The site on this LSM domain-containing protein posed a mixed chemical problem: an antibody Fv had to cover hydrophobic side chains while accommodating the acidic and basic groups beside them. All structures and binding effects here were computed and would need confirming by experiment.

Target: MKRSELEKYLGKVVTIKLFDNDVITGELHKTGEERFRNDQNLYIPQKCYFLINPQSCLFKSSHVKKLTEGR

Starting Fv: VH: DVQLVESGGGLVQPGGSLRLSCTVSGISVSYAAITWVRQAPGKGLEYIGYIRSRGNTNYADSVKGRFTISKDTSKNTVYLQMNSLRAEDTAVYYCARIHNSSNSLGLWGQGTLVTVSS VL: DIQMTQSPSTLSASVGDRVTITCQSSQNVYDNDFLSWYQQKPGKAPKLLIYWVSNLQSGVPSRFSGSGSGTEFTLTISSLQPDDFATYYCAGIYENPTWTFGQGTKLEIK

Here is the predicted structure of the unmutated complex.
Amino acid sequence: MKRSELEKYLGKVVTIKLFDNDVITGELHKTGEERFRNDQNLYIPQKCYFLINPQSCLFKSSHVKKLTEGR
Amino acid sequence: DVQLVESGGGLVQPGGSLRLSCTVSGISVSYAAITWVRQAPGKGLEYIGYIRSRGNTNYADSVKGRFTISKDTSKNTVYLQMNSLRAEDTAVYYCARIHNSSNSLGLWGQGTLVTVSS
Amino acid sequence: DIQMTQSPSTLSASVGDRVTITCQSSQNVYDNDFLSWYQQKPGKAPKLLIYWVSNLQSGVPSRFSGSGSGTEFTLTISSLQPDDFATYYCAGIYENPTWTFGQGTKLEIK
Repeated sequence: MKRSELEKYLGKVVTIKLFDNDVITGELHKTGEERFRNDQNLYIPQKCYFLINPQSCLFKSSHVKKLTEGR
Repeated sequence: DVQLVESGGGLVQPGGSLRLSCTVSGISVSYAAITWVRQAPGKGLEYIGYIRSRGNTNYADSVKGRFTISKDTSKNTVYLQMNSLRAEDTAVYYCARIHNSSNSLGLWGQGTLVTVSS
Repeated sequence: DIQMTQSPSTLSASVGDRVTITCQSSQNVYDNDFLSWYQQKPGKAPKLLIYWVSNLQSGVPSRFSGSGSGTEFTLTISSLQPDDFATYYCAGIYENPTWTFGQGTKLEIK
């Protein structure tokens, strides 16, 4: 999935299918945003993505096979 | 903070069975992906298998059919059931949390020793 | 079968040296970048250094770097410190997701 397409969903609840068919659901965020400055695993210079509520692993936009908005 | 603690290691005879536990704290196993890795004495690291957040599993060919990974959300624990144990299964067994979508292992337990010997 | 071969198997070096450890894969890793590096000291669990070939794990010193793509990957330590003497492993993830660790490289004091 292109980064620009994925970033349209920042702050929204999404369901994501990853490259290995694992499915994760949560609110989409990107690493390095100021609000995560106290989390050394999320406040990093590399542009990665993750979900919260619940927290997911980090992923790249290229690792997303499918995205749907909602749970 | 998230922690992983392995337990259940010990001495077992060839052909025997043993269940290892990976007790997780700081997150629910319902949302965690956990990998088992072993290391025979003086040897390198060997992938065993993983369980994903939705319960999907994968196994190395060397253990497929003998080992089973499962989880119990009520105990916040991941299990490695080892059957038909052989001397070559003697190792320290680690559980590790998958850090990112490429299955990098960002957090490891301390390991538990399994010895398969007569 | 997929093979991941590290070289050298053992490396002797001095504090301040620049060292390079190589992993060669018999097949492309997934997306050409599903490659990670681990450090392990005796009696301890491994520690993640680098993921996605070149991404430094939080808390890892900047003297560690990774490069490569596809089948050939390197870990570089620009100026060895006493804390860096350890065994290093690479790990590759492939299609149908299979995993392979390299056999390890022991970095010793010269």

Numbering is sequential along each chain, and the starting Fv served as the first running best.

The first candidate changed heavy-chain Tyr31 to Met and Asn56 to His. The tyrosine had rested against target Pro54, and the asparagine had grazed target Asn21. Predicted affinity decreased. Met31 hardly reached the proline and His56 only brushed target Asp20. Heavy-chain His99 lost its backbone hydrogen bond to target Leu58, a possible cause.

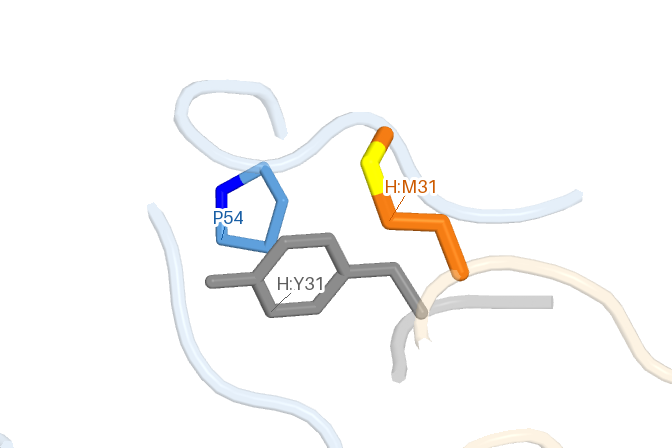
Heavy-chain Tyr31 to Met beside target Pro54, with the old side chain gray, the new one orange and the target blue. Each close-up shows one of several predicted models, with close polar atoms joined by dashes; the text follows the consensus of the predictions, so the two can differ.

Next came heavy-chain Asn100 to Tyr with light-chain Asp31 to Asn, Phe34 to Trp and Asn55 to Thr. Between them, the originals had touched target Phe19, Gln46, Leu58, Ser62 and His63. The candidate ranked far worse. No reliable pose emerged, perhaps because the larger rings crowded the interface.

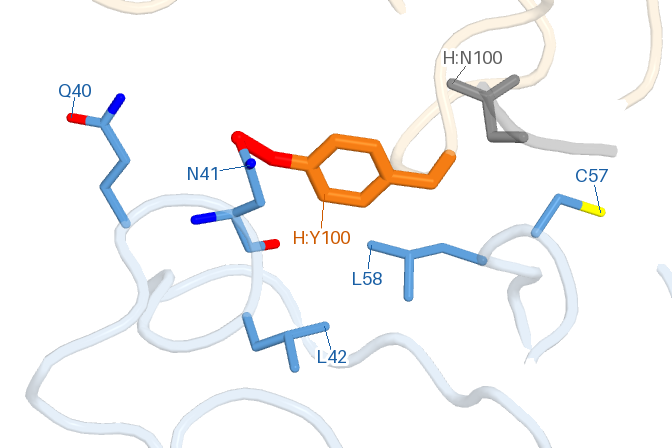
Heavy-chain Asn100 to Tyr near target Asn41, Cys57 and Leu58.

Heavy-chain His99 to Tyr and Ser102 to Tyr were combined with light-chain Pro97 to Gly. The histidine had bonded to target Leu58, the serine had no steady partner, and the proline had lain against target Asp20. Predicted affinity increased, making this the running best. Tyr102 nestled among target Leu18, Cys57, Leu58 and Phe59, while heavy-chain Asn100 took over backbone bonding to Leu58. The added hydrophobic burial probably helped, though no mutation was isolated.

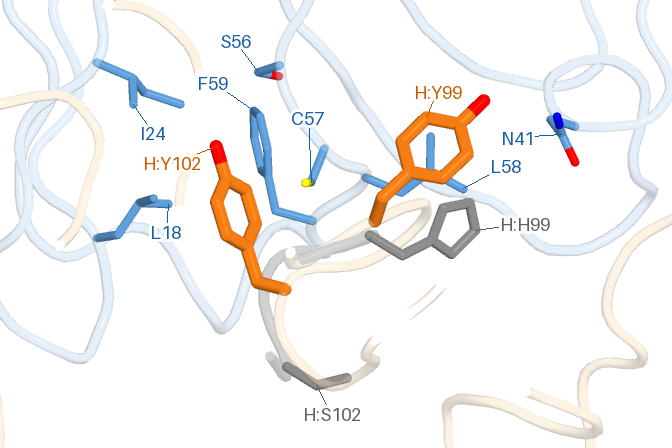
Heavy-chain Ser102 to Tyr and His99 to Tyr near target Leu18, Asn41 and Leu58, with the old binder overlaid on the new pose.

Heavy-chain Arg52 to Phe accompanied light-chain Asp31 to Phe, Phe34 to Leu and Trp52 to Leu. The arginine had formed salt bridges with target Asp20 and Asp22, the aspartate had bonded to target Ser62 and His63, and the rings had covered target Phe19, Cys48, Leu58, Phe59, Lys60 and His63. The predicted effect was strongly negative. The complex could not be placed confidently, plausibly because charge pairing and aromatic packing were removed together.

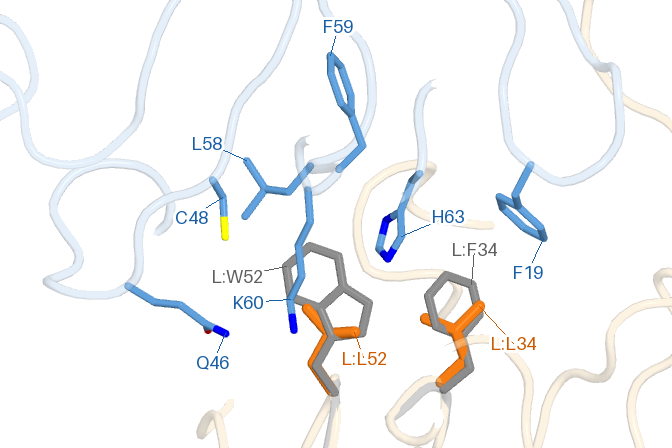
Light-chain Trp52 to Leu and Phe34 to Leu, overlaid on the earlier pose near target Phe19, Phe59 and His63.

Another candidate carried heavy-chain Ile98 to Val, Tyr99 to Leu and Ser101 to Ala, all at positions skimming target Cys57, plus light-chain Tyr30 to Leu, against target Phe19. It ranked worse. Leu30 kept that contact and Ala101 gained a backbone bond to target Leu58. However, heavy-chain Tyr102 traded target Leu58 and Phe59 for Phe19, possibly a poor exchange here.

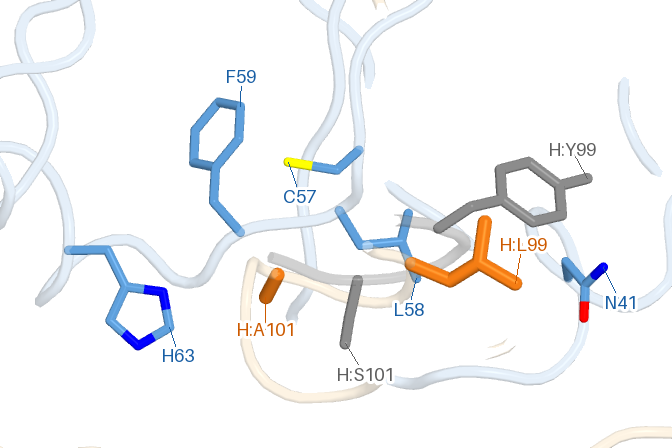
Heavy-chain Ser101 to Ala and Tyr99 to Leu near target Asn41, Leu58 and Phe59.

Heavy-chain Asn100 to Ser and Tyr102 to Phe were tried with light-chain Asp31 to His and Phe34 to Val. The former pair had met the surface around target Leu58, the latter that around target His63. Predicted affinity fell sharply. Without a dependable pose, the contacts offered no explanation.

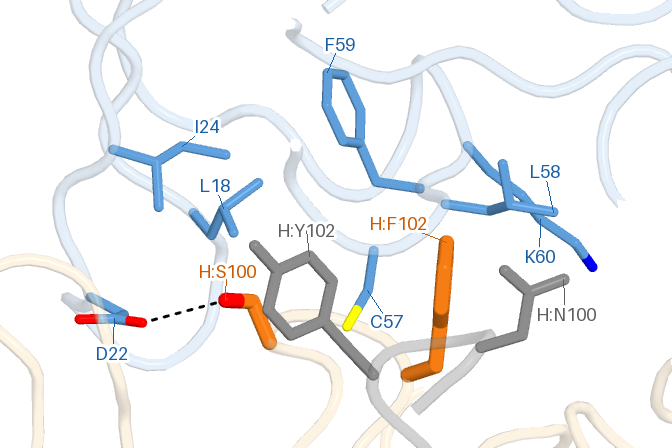
Heavy-chain Tyr102 to Phe and Asn100 to Ser near target Leu18, Cys57 and Leu58.

Heavy-chain Asn100 to Asp, Ser101 to Asn and Tyr102 to Ser altered the loop along target Leu58, while light-chain Asp31 to Gly replaced a hydrogen-bond partner of target Ser62 and His63. This ranked far worse. The pose shifted: Asp100 kept the backbone bond, but Ser102 had no steady contact and Gly31 only grazed Ser62. Losing the ring and the polar bonds together probably loosened the fit.

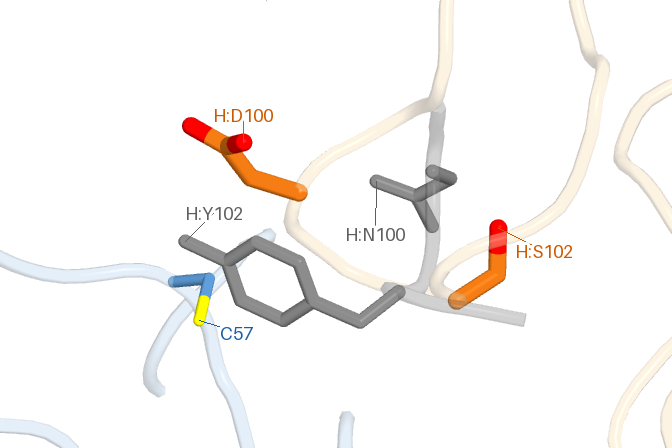
Heavy-chain Tyr102 to Ser and Asn100 to Asp near target Cys57, with the old binder overlaid on the new pose.

The next mutations were all heavy-chain: Tyr50 to Phe, Ile98 to Val, Ser101 to Thr and Tyr102 to Phe. Tyr50 had hydrogen-bonded to target Asp20, and the others had bordered target Cys57. The predicted effect was negative. Thr101 met target Leu58, but Phe50 lost the bond and Phe102 retained only target Leu18, suggesting that one or both hydroxyls mattered.

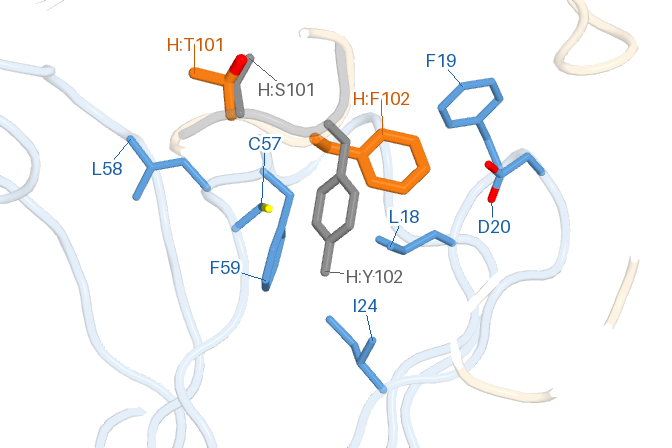
Heavy-chain Tyr102 to Phe and Ser101 to Thr near target Leu18, Asp20 and Leu58.

Heavy-chain Arg54 to Asn, Asn56 to Asp, Tyr99 to Lys and Asn100 to Arg followed. Arg54 had engaged target Val23 and Thr25, Asn100 had held target Asn41 and Leu58, and the others had made glancing contacts. Predicted affinity decreased greatly. No trustworthy pose resulted; making the binder more negative near the target's aspartates may have contributed.

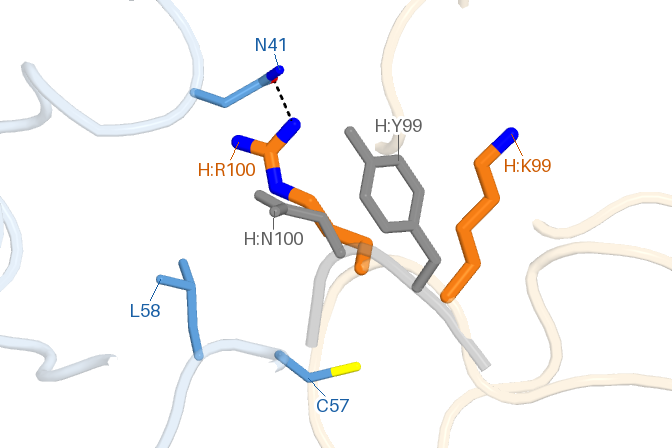
Heavy-chain Asn100 to Arg and Tyr99 to Lys near target Asn41, Cys57 and Leu58.

A single mutation, heavy-chain Ile98 to Tyr, replaced a residue that had just reached target Cys57. The candidate ranked far worse, and its placement was uncertain. With so little contact to lose, the likely problem was a ring too bulky for the base of the loop.

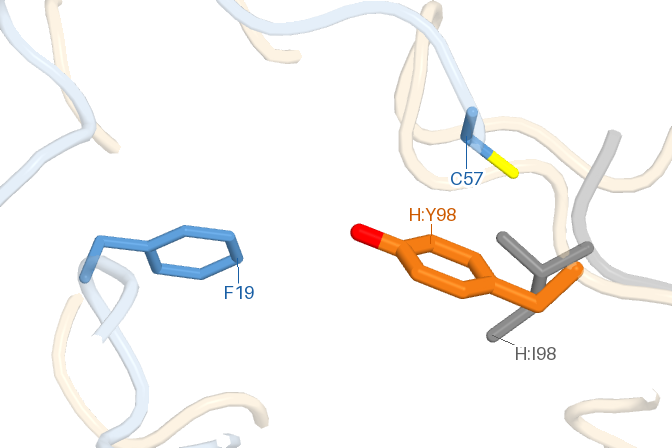
Heavy-chain Ile98 to Tyr, overlaid on the earlier pose near target Phe19 and Cys57.

Heavy-chain Ser53 to Arg, also alone, replaced a residue that had just reached target Asp22. The predicted effect was positive, and this became the running best. Arg53 formed a salt bridge and a backbone hydrogen bond with Asp22 and leaned on target Ile24. Its length and positive charge apparently suited an acid beside a hydrophobic side chain.

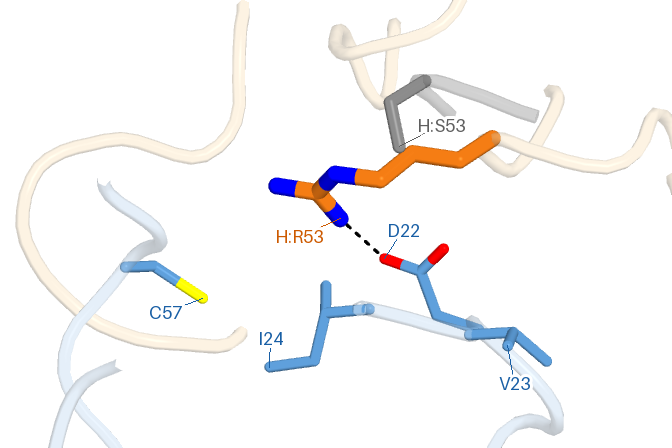
Heavy-chain Ser53 to Arg near target Asp22, Val23 and Ile24.

Heavy-chain Ile98 to Asp was then paired with heavy-chain Asn103 to Arg. The isoleucine now had no steady contact, and the asparagine had brushed target Phe19 and Asp20. The pair ranked better and was carried forward. Arg103 took over the Asp20 salt bridge from heavy-chain Arg52, and heavy-chain Tyr50 bonded to the same acid. This network may have outweighed the like charge that Asp98 placed near target Asp22.

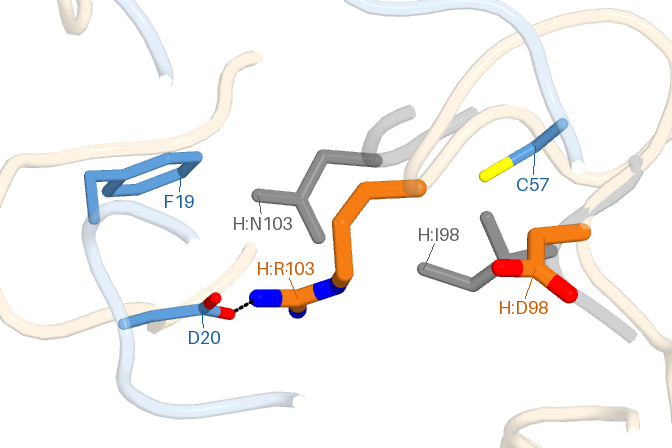
Heavy-chain Asn103 to Arg and Ile98 to Asp near target Phe19, Asp20 and Cys57.

Heavy-chain Ser30 to Arg, Arg54 to Lys and Tyr102 to Ser joined light-chain Asp33 to Arg. Ser30 had lacked a steady partner, Arg54 had touched target Val23, Tyr102 had spanned target residues including Leu18, Phe19 and Asp20, and Asp33 had paired with target Lys60. A large drop in predicted affinity followed. No convincing pose remained, plausibly because the ring was gone and a salt bridge had become a repulsion.

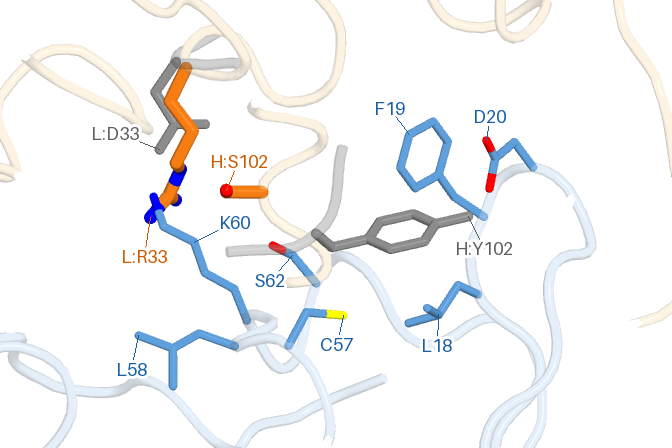
Heavy-chain Tyr102 to Ser and light-chain Asp33 to Arg, overlaid on the earlier pose near target Leu18, Asp20 and Lys60.

Heavy-chain Tyr31 to Leu and Tyr102 to Gln came with light-chain Phe34 to Met and Ser58 to Thr. Their respective target partners had included Pro54, Leu18, Phe19 and Asn41. The predicted effect was strongly negative. Leu31 and Met34 preserved their contacts, but Gln102 touched only target Leu58 and Thr58 lost the Asn41 hydrogen bond. The shrunken footprint at position 102 seemed the likeliest cause.

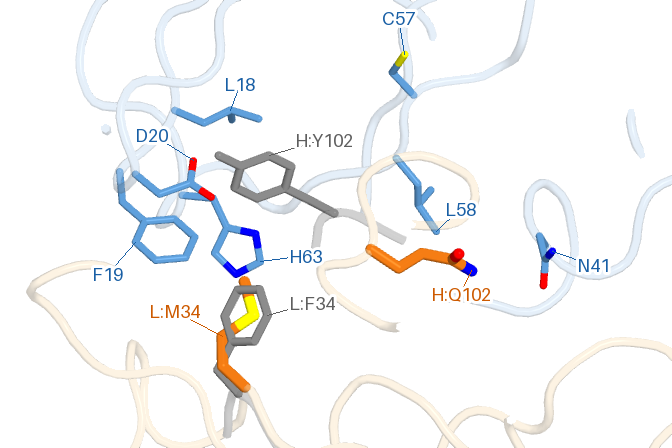
Heavy-chain Tyr102 to Gln and light-chain Phe34 to Met near target Phe19, Leu58 and His63.

Heavy-chain Tyr31 to Asn and Asn56 to Ser were tested with light-chain Ile93 to Val and Trp99 to Met. Tyr31 had covered target Pro54, Asn56 had grazed target Asn21, Ile93 had met target Phe19, and Trp99 had no steady contact. Predicted affinity increased, giving a new running best. Val93 still met Phe19, the other three made little or no contact, and heavy-chain Tyr102 gained a hydrogen bond to target Asp22. That bond may have helped, but the mutated residues' own contacts did not explain the gain.

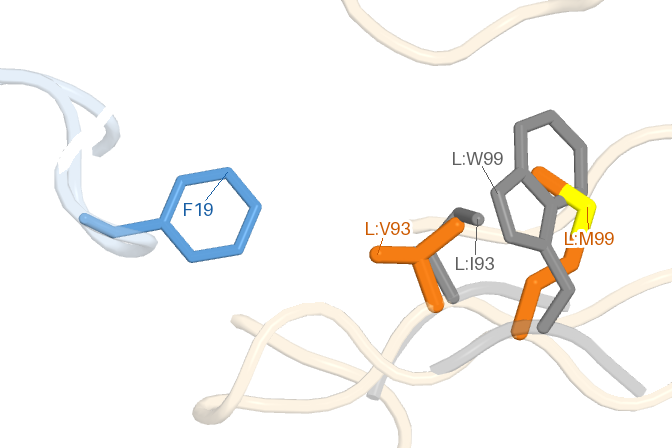
Light-chain Ile93 to Val and Trp99 to Met near target Phe19.

This last candidate was the overall best, ranking far better than the start, with a confidently predicted interface.

Final Fv: VH: DVQLVESGGGLVQPGGSLRLSCTVSGISVSNAAITWVRQAPGKGLEYIGYIRRRGSTNYADSVKGRFTISKDTSKNTVYLQMNSLRAEDTAVYYCARDYNSYRSLGLWGQGTLVTVSS VL: DIQMTQSPSTLSASVGDRVTITCQSSQNVYDNDFLSWYQQKPGKAPKLLIYWVSNLQSGVPSRFSGSGSGTEFTLTISSLQPDDFATYYCAGVYENGTMTFGQGTKLEIK

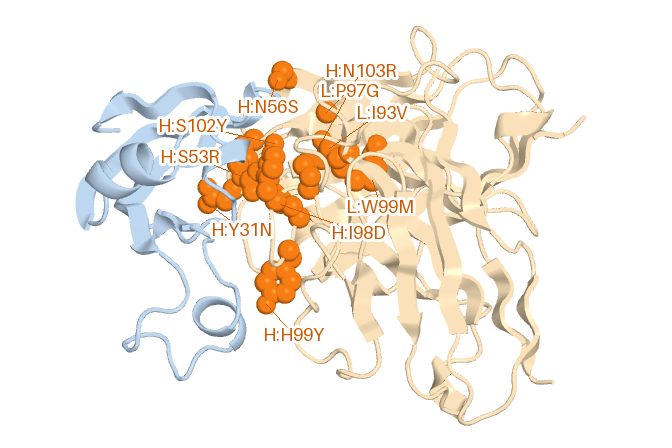
The whole final complex, with the target pale blue, the binder pale orange and side chains differing from the start as orange spheres.

Overall, the predictions favored a tyrosine at heavy-chain 102, packing against target Leu18 and Phe19 while hydrogen-bonding to target Asp20 and Asp22. They favored arginines at heavy-chain 53 and 103 facing those acids, supported by heavy-chain Tyr50 and Arg52, and backbone pairing of heavy-chain 100 and 102 with target Leu58. The better candidates kept light-chain Tyr30, Phe34 and Trp52 as aromatic cover for target Phe19, Phe59 and His63, with light-chain Asp31 and Asp33 meeting target Ser62 and Lys60, although these were only changed in combinations. The predictions argued against a bulky ring at heavy-chain 98, replacing heavy-chain Tyr102, or stripping several aromatic and charged contacts at once.